Side-chain swaps in a minibinder against a Campylobacter jejuni IrrE-like protein

The target was an IrrE N-terminal-like domain-containing protein from Campylobacter jejuni, possibly a single domain of it. The site was a largely helical surface bordered by a strand and loops, and the binder had 65 residues. All structures and changes in binding were computed, and none was checked by measurement.

Target sequence: MIKSEEIRNSFSIETQKGAQEIATLLEKIWGLIPQSNGMAMTSEQVLNLVYPEDVTIPVDPFEIAKYFNIEINKYEDMKQKENEVLFDGRKIMINYKSSGCENTDRFTIAHGLGHVFLHFLEGYKFDFKENNVSSEDRFEIEADEFARQLLVPKY

Starting binder: SIEEAIKKLPKKSQKQGKKIAKELRSAGASEEEVKEQLMAVAYDAYLKEGMSPKELFEIFKLLLQ

Structure prediction before any mutation:
Amino acid sequence: MIKSEEIRNSFSIETQKGAQEIATLLEKIWGLIPQSNGMAMTSEQVLNLVYPEDVTIPVDPFEIAKYFNIEINKYEDMKQKENEVLFDGRKIMINYKSSGCENTDRFTIAHGLGHVFLHFLEGYKFDFKENNVSSEDRFEIEADEFARQLLVPKY
Amino acid sequence: SIEEAIKKLPKKSQKQGKKIAKELRSAGASEEEVKEQLMAVAYDAYLKEGMSPKELFEIFKLLLQ
């Protein structure tokens, strides 16, 4: 039996909480499928995880981010602010500049989720900033396709 | 595996991880409890030793399998 004093001497409460939050995020993602080969989750797998009985139409990417404890921050309308997806050491964040159009903003968030599921969790890259979007950037192409499939799911 | 995850830690943290795993197993702790404490070892190393987010997520993946 491990005594409470031994637990107090191992790690701070904040360290254990931070580790548990990351573990919870990754466990939700990988717990559905034993994807030991490092395969990324498809948009269909994400929807099945979040909506195990029925998907809600129209799909709400803000709800999906909330399910995975992904923080969404809306920038004020500032000329130099750009959309970004990053890991700050404890949580994954999608920071976006609202276009004023709900459907465009939904796509922006879904695109950010594509970076999370296809690029962050597979270890490729942990900081995406939108300066000038290149149609030839493979990570951006993949995130766009993820977003399109997430927002228009198959029945 | 636990052993693979420990090997991916910085050298200082590998010693701590091995010690914690040995002590918990000797006390009869479950493998799940060992994995939880090793995730704390990895996160502490990430905060203090300059481990990258990629290295952190790889270790967590090995522990959560």
């Amino acid at each position: 039996m491990i005594k409470s004093e031994e637990i107090r001497n191992s790690f701070s409460i904040e360290t254990q909480k931070g580790a548990q939050e990351i573990a919870t995020l990754l466990e939700k993602i990988w717990g559905l499928i034993p994807q030991s080969n490092g395969m990324a989750m498809t948009s269909e797998q994400v929807l099945n995880l979040v909506y195990p009985e029925d998907v809600t139409i129209p799909v709400d990417p803000f709800e999906i981010a909330k399910y995975f404890n992904i923080e969404i921050n809306k920038y004020e309308d500032m000329k130099q602010k750009e959309n970004e997806v990053l890991f700050d050491g404890r949580k994954i964040m999608i920071n976006y500049k609202s276009s004023g159009c709900e459907n465009t903003d939904r796509f922006t968030i879904a695109h950010g989720l594509g970076h999370v599921f296809l690029h962050f969790l597979e270890g490729y890259k942990f900081d995406f900033k939108e300066n000038n979007v290149s149609s030839e950037d493979r990570f951006e192409i993949e995130a766009d396709e993820f977003a399109r499939q997430l927002l228009v799911p198959k029945y | 595996s636990i052993e693979e995850a420990i090997k991916k830690l910085p050298k200082k943290s590998q010693k701590q991880g091995k010690k914690i795993a040995k002590e918990l197993r000797s006390a009869g702790a479950s493998e799940e409890e060992v994995k939880e404490q090793l995730m704390a070892v990895a996160y502490d190393a990430y905060l203090k030793e300059g481990m990258s987010p990629k290295e952190l997520f790889e270790i967590f993946k090995l522990l959560l399998q």

At the start, the binder's second and third helices met target Phe11, and its fourth lay along target Ile22, Leu26 and Trp30. Every swap below was made in the binder and judged against the current lead, the best design up to that round.

Round 1 examined Phe60→Tyr with Leu64→Ile, and predicted binding fell sharply. Phe60 had rested on target Ala19, Ile22, Ala23 and Leu26, and Leu64 on target Ala23, Leu26 and Glu27. The variant could not be placed reliably. A hydroxyl may suit that nonpolar patch poorly, but the swaps were not separated.

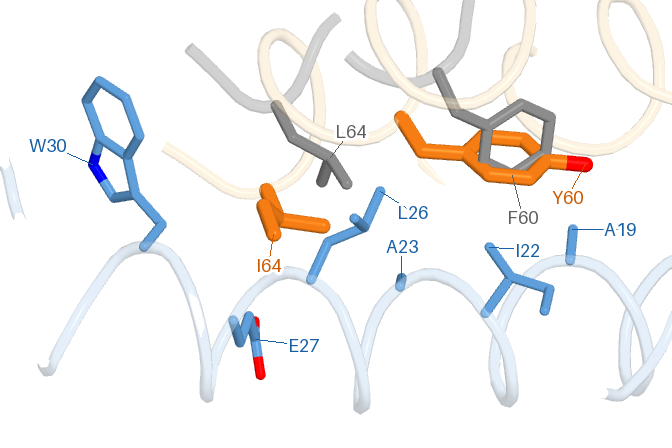
Phe60→Tyr and Leu64→Ile near target Ile22, Ala23 and Leu26, with old side chains gray, new ones orange and target residues blue. Each close-up shows one of several predicted models, with close polar atoms joined by dashes; the discussion ignores those that don't recur across predictions.

In round 2, the model suggested that Tyr43→Arg with Phe57→His left affinity far lower. Tyr43 had lain against target Thr15, Gly18, Ala19 and Ile22 and hydrogen-bonded to the target's Gly89 backbone. Phe57 had sat among target Ile22, Phe87, Leu121 and Phe126. No dependable complex emerged, perhaps because polar groups had entered hydrophobic surroundings.

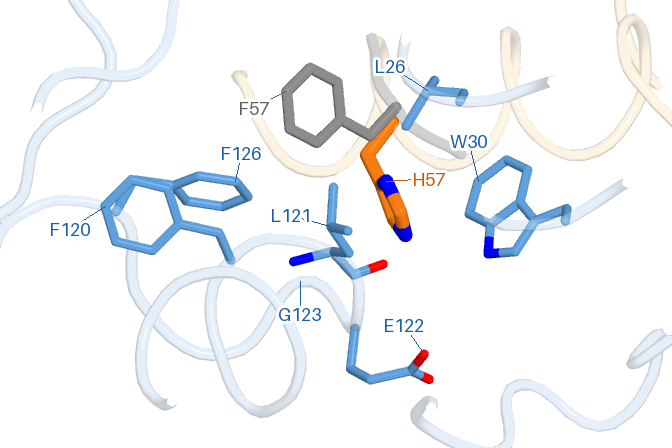
Phe57→His, laid onto the earlier pose, near target Leu26, Leu121 and Phe126.

With Tyr43→His and Phe57→Met applied in round 3, binding was presumably much reduced. The binding mode was again uncertain. Methionine is hydrophobic and histidine has a ring, yet together they apparently could not replace the broad packing faces of the original aromatics.

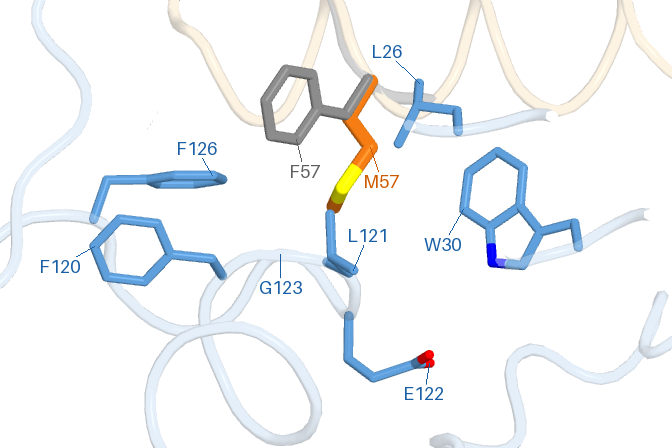
Phe57→Met, laid onto the earlier pose, near target Leu26, Leu121 and Phe126.

Round 4 tested Ala40→Leu with Lys61→Ser, and predicted binding was enhanced. Ala40 had touched only target Phe11, whereas leucine also reached target Arg8, Thr15 and Gln16. Serine merely grazed target Trp30, against which lysine had packed. Binder Asp44 gained a hydrogen bond to target Thr15, while binder Ile20 and Val41 left target Phe11. Fuller packing by leucine was a plausible cause, though not isolated. Both swaps entered the current lead.

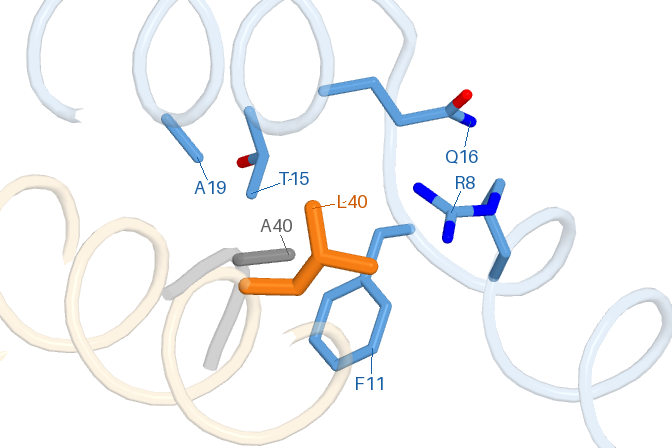
Ala40→Leu beside target Arg8, Phe11, Thr15 and Gln16.

In round 5, Asp44→Tyr with Leu56→Lys left modelled affinity far lower. Asp44 had touched target Phe11 and bonded to target Thr15, and Leu56 had leaned on target Phe87. No trustworthy arrangement was found. Either a bulky ring replacing the small hydrogen-bond acceptor or a charge beside Phe87 could have been responsible.

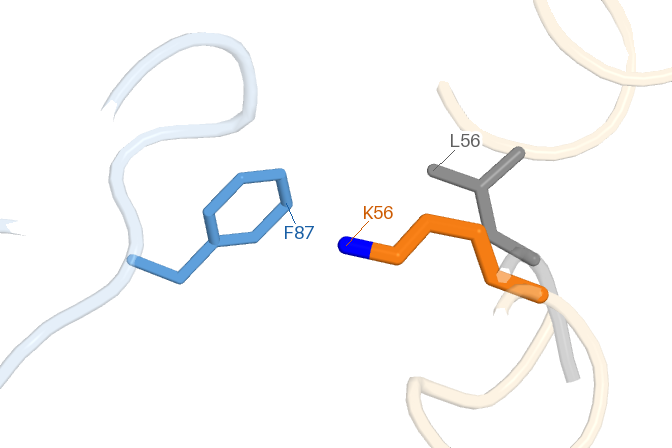
Leu56→Lys, laid onto the earlier pose, beside target Phe87.

With Glu23→Tyr in round 6, binding was expected to stay about the same. The glutamate had no consistent partner, while tyrosine lay against target Lys3 and Ile7. This added peripheral contact brought no evident benefit, and the swap was not kept.

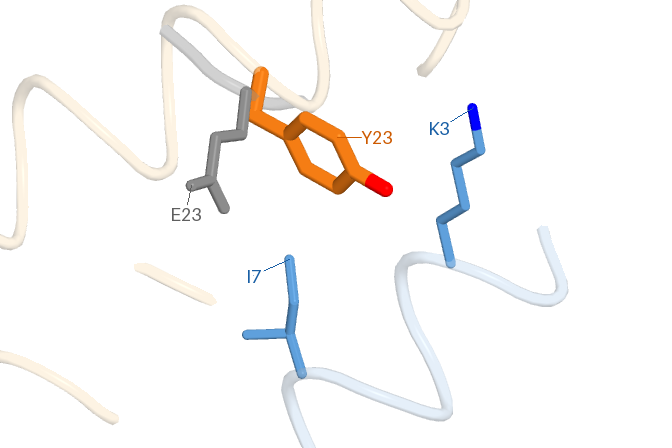
Glu23→Tyr beside target Lys3 and Ile7.

Round 7 examined Ser61→Arg with Leu64→Ile, and predicted binding improved. Where serine had scarcely reached, arginine packed against target Trp30, Gln35 and Met39 and hydrogen-bonded to the target's Gly38 backbone. Its long stem and polar tip seemed suited to this mixed surface, although the pair shared the credit. Ile64 kept target Leu26 and Glu27 but lost Ala23. Both swaps were carried forward, which cast suspicion on Tyr60 for the result of round 1.

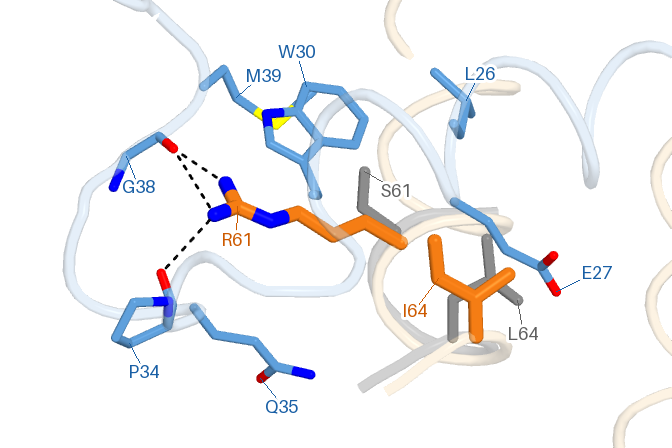
Leu64→Ile and Ser61→Arg near target Leu26, Glu27, Trp30, Gln35 and Gly38.

In round 8, the model suggested that Ala29→Leu lowered affinity greatly. Neither residue at this loop position made lasting contact with the target, yet the binder docked differently. Direct contacts did not explain the loss.

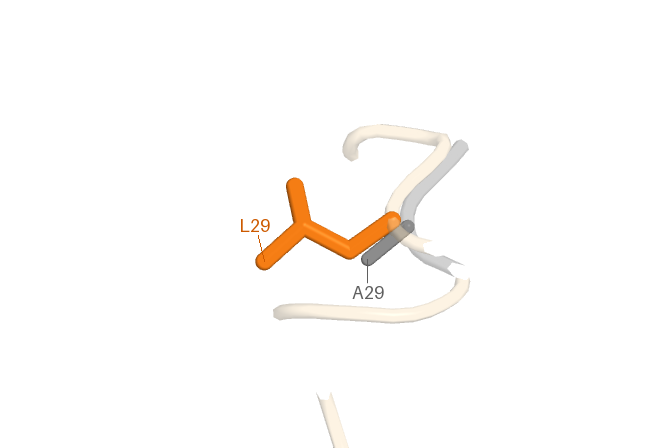
Ala29→Leu, with the old binder laid onto the new pose and no target residue close enough to draw.

With Gln65→Asn in round 9, binding was presumably much enhanced. Glutamine had packed against and bonded to target Gln35. The shorter asparagine instead met target Gly31 and bonded to the target's Ile33 backbone. Binder Arg61 also gained a bond to that backbone, and the main chain of binder Arg61 and Leu62 now bonded to target Gln35. Shortening the terminal side chain apparently let the helix end settle against this target loop. The variant became the current lead.

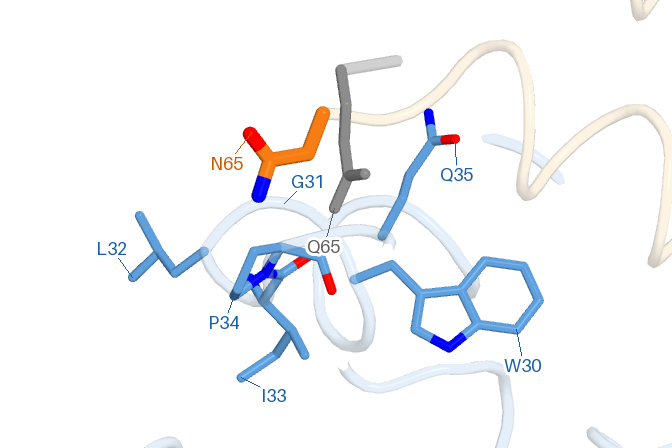
Gln65→Asn beside target Gly31, Ile33 and Gln35.

Round 10 tested Glu23→Lys with Ala29→Arg, and predicted binding was greatly diminished. In the current lead, Glu23 formed a salt bridge with target Lys3. Lysine touched target Ile2 instead, and Arg29 bonded to that residue's backbone, while binder Leu24 lost target Lys3 and Ser4. Positive charge near Lys3 may have been unfavorable, but enlarging position 29 had already proved costly alone.

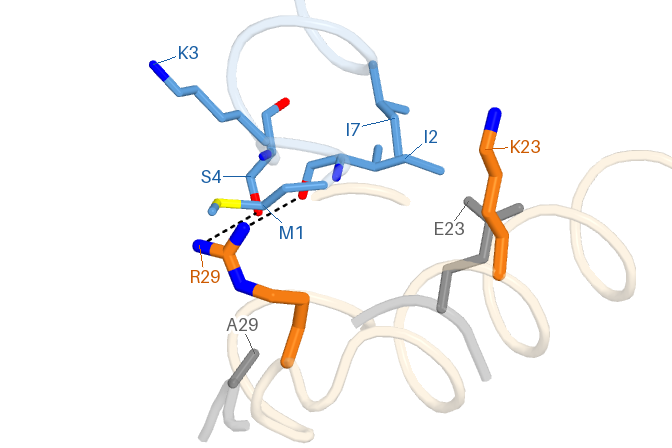
Glu23→Lys and Ala29→Arg near target Ile2, Lys3 and Ser4.

In round 11, Arg61→Val left computed affinity far lower. Arginine had bonded to the target backbone at Ile33, Pro34 and Gly38 and packed against target Trp30, Gln35 and Met39. Valine retained only Trp30. This lone swap suggested that the current lead depended on arginine's reach and hydrogen bonding.

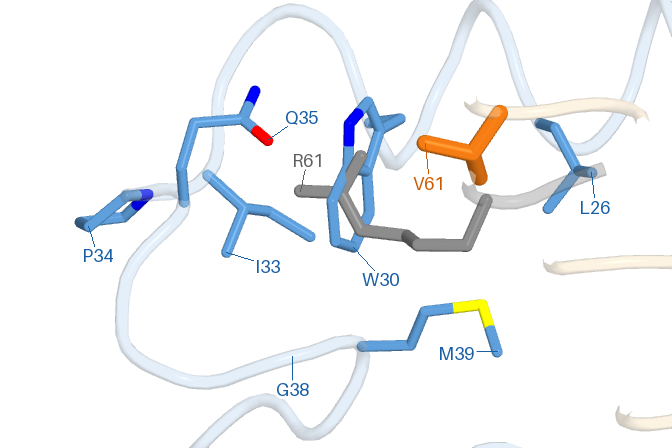
Arg61→Val near target Trp30, Ile33, Pro34 and Gly38.

With Phe60→Trp and Asn65→Trp in round 12, binding was expected to weaken greatly. Trp60 kept target Ile22 and Leu26 and exchanged Ala23 for Ala19. Trp65 moved to target Trp30, Gly38 and Met39, giving up asparagine's backbone bond. Binder Arg61 lost target Trp30 and binder Pro53 lost target Phe126, suggesting that the added bulk had shifted the helix.

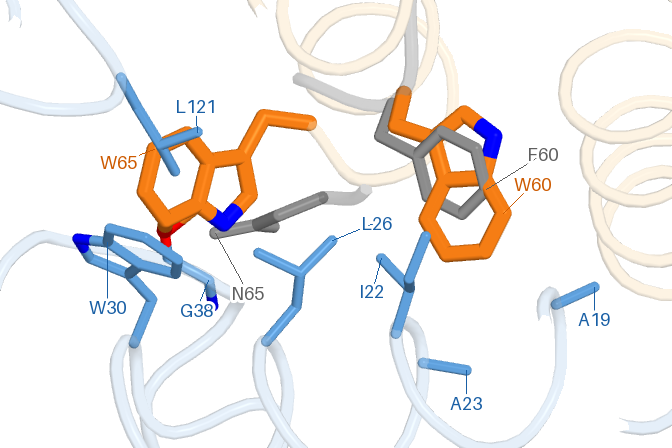
Phe60→Trp and Asn65→Trp near target Ile22, Leu26 and Trp30, with the old binder laid onto the new pose.

Round 13 examined Arg61→Phe, and predicted binding dropped steeply. The ring preserved packing on target Trp30 and Met39 but could not supply arginine's hydrogen bonds. Binder Phe57 also lost target Leu26 and Leu121. Size and hydrophobicity alone therefore seemed insufficient at position 61.

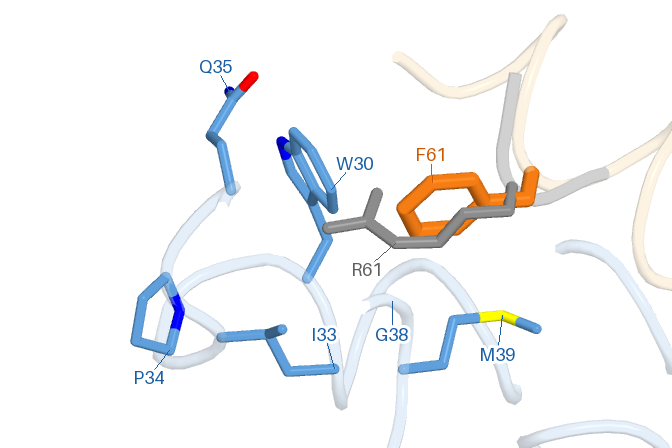
Arg61→Phe near target Trp30, Gln35 and Met39.

In round 14, the model suggested that Arg61→Ala with Ile64→Leu left affinity much lower. Alanine touched only target Trp30, and Leu64 regained target Ala23 while losing Trp30. A new salt bridge between binder Glu36 and target Arg8 did not compensate. Given rounds 11 and 13, removing arginine probably sufficed to explain the decline.

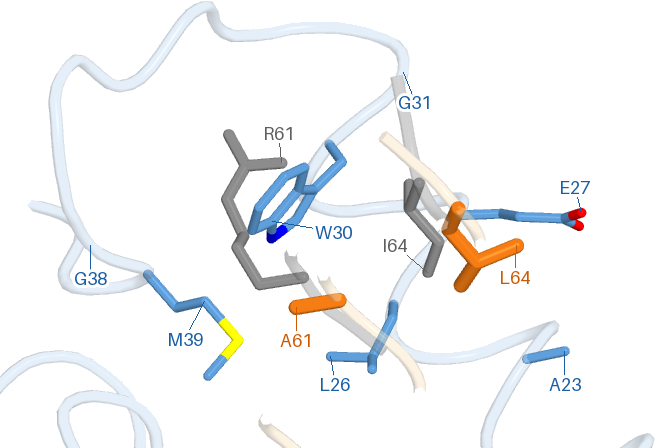
Arg61→Ala and Ile64→Leu near target Ala23, Leu26, Glu27 and Trp30.

With Leu24→Ile in round 15, binding was presumably maintained. Leucine had touched target Lys3, Ser4 and Ile7, and isoleucine kept only Ile7. Added packing of binder Ile20 on target Phe11, and of binder Tyr46 and Leu56 on target Phe87, may have balanced this. The current lead retained leucine.

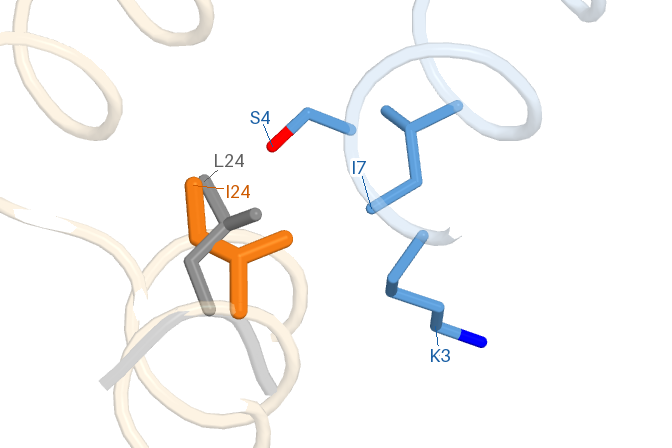
Leu24→Ile beside target Lys3, Ser4 and Ile7.

Round 16 tested Glu33→Arg with Ile64→Val, and predicted binding was strongly diminished. Arg33 hydrogen-bonded to target Ser4, which glutamate had only brushed. The smaller Val64 kept target Leu26 and Glu27 but lost Trp30, and binder Arg61 lost its bond to target Ile33. Looser packing at the helix end was a possible cause, though the charge reversal could not be excluded.

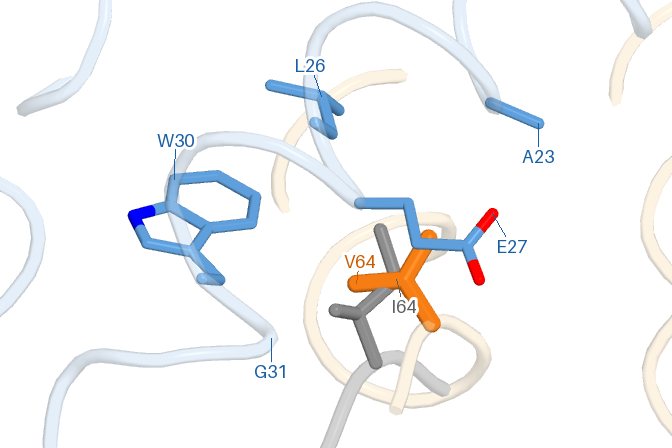
Ile64→Val beside target Leu26, Glu27 and Trp30.

In round 17, Gln37→Asn with Tyr43→Phe left modelled affinity far lower. Asn37 preserved glutamine's contact with target Ile7 and added a bond to target Ser4. Phe43 stayed on target Thr15, Gly18 and Ala19 but lost Ile22 and, lacking a hydroxyl, the bond to Gly89. That hydroxyl may have anchored the ring, although Tyr43 was never changed alone.

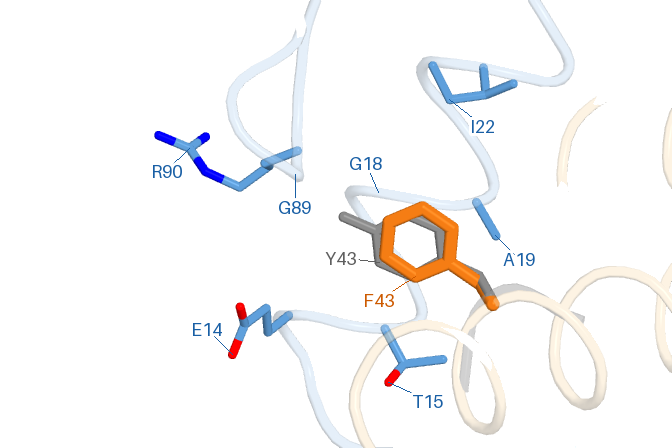
Tyr43→Phe near target Thr15, Ala19, Ile22 and Gly89.

The best design overall was that of round 9, which differed from the start by Ala40→Leu, Lys61→Arg (by way of serine), Leu64→Ile and Gln65→Asn. Its predicted binding was far better than the starting binder's, and its interface was modelled with confidence.

Final binder: SIEEAIKKLPKKSQKQGKKIAKELRSAGASEEEVKEQLMLVAYDAYLKEGMSPKELFEIFRLLIN

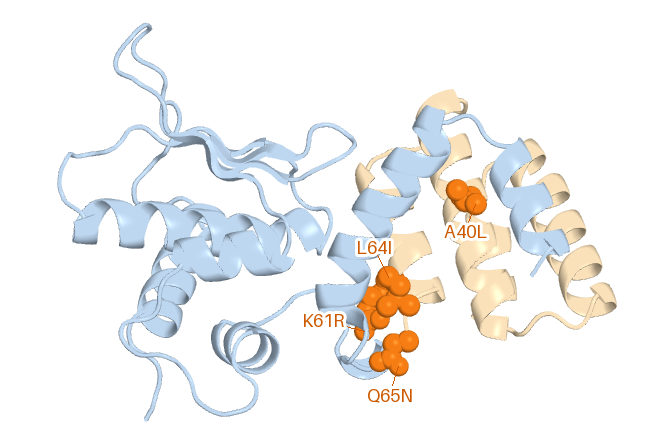
The final complex, with the target pale blue, the binder pale orange and side chains that differ from the start as orange spheres.

Overall, the predictions favored a hydrophobic center held by hydrogen bonds to the target's backbone. The clearest preferences, supported by single swaps, were arginine at binder position 61 and the short amide of asparagine at 65, both engaging the target stretch from Trp30 to Met39. Evidence from paired swaps favored leucine at 40 against target Phe11 and Thr15, aspartate at 44 bonding to Thr15, and tyrosine at 43 reaching the target's Gly89 backbone. It also favored phenylalanines at 57 and 60 over the target patch formed by Ile22, Leu26, Phe87, Leu121 and Phe126, and isoleucine at 64 beside target Leu26 and Trp30.

The edge near target Lys3 and Ile7 was more forgiving, accepting tyrosine at binder position 23 or isoleucine at 24 without predicted gain. The predictions argued against nonpolar replacements for Arg61 and larger residues at 29 and, less certainly, against polar or oversized groups in the hydrophobic center, a bulky residue at 65 and positive charge facing target Lys3.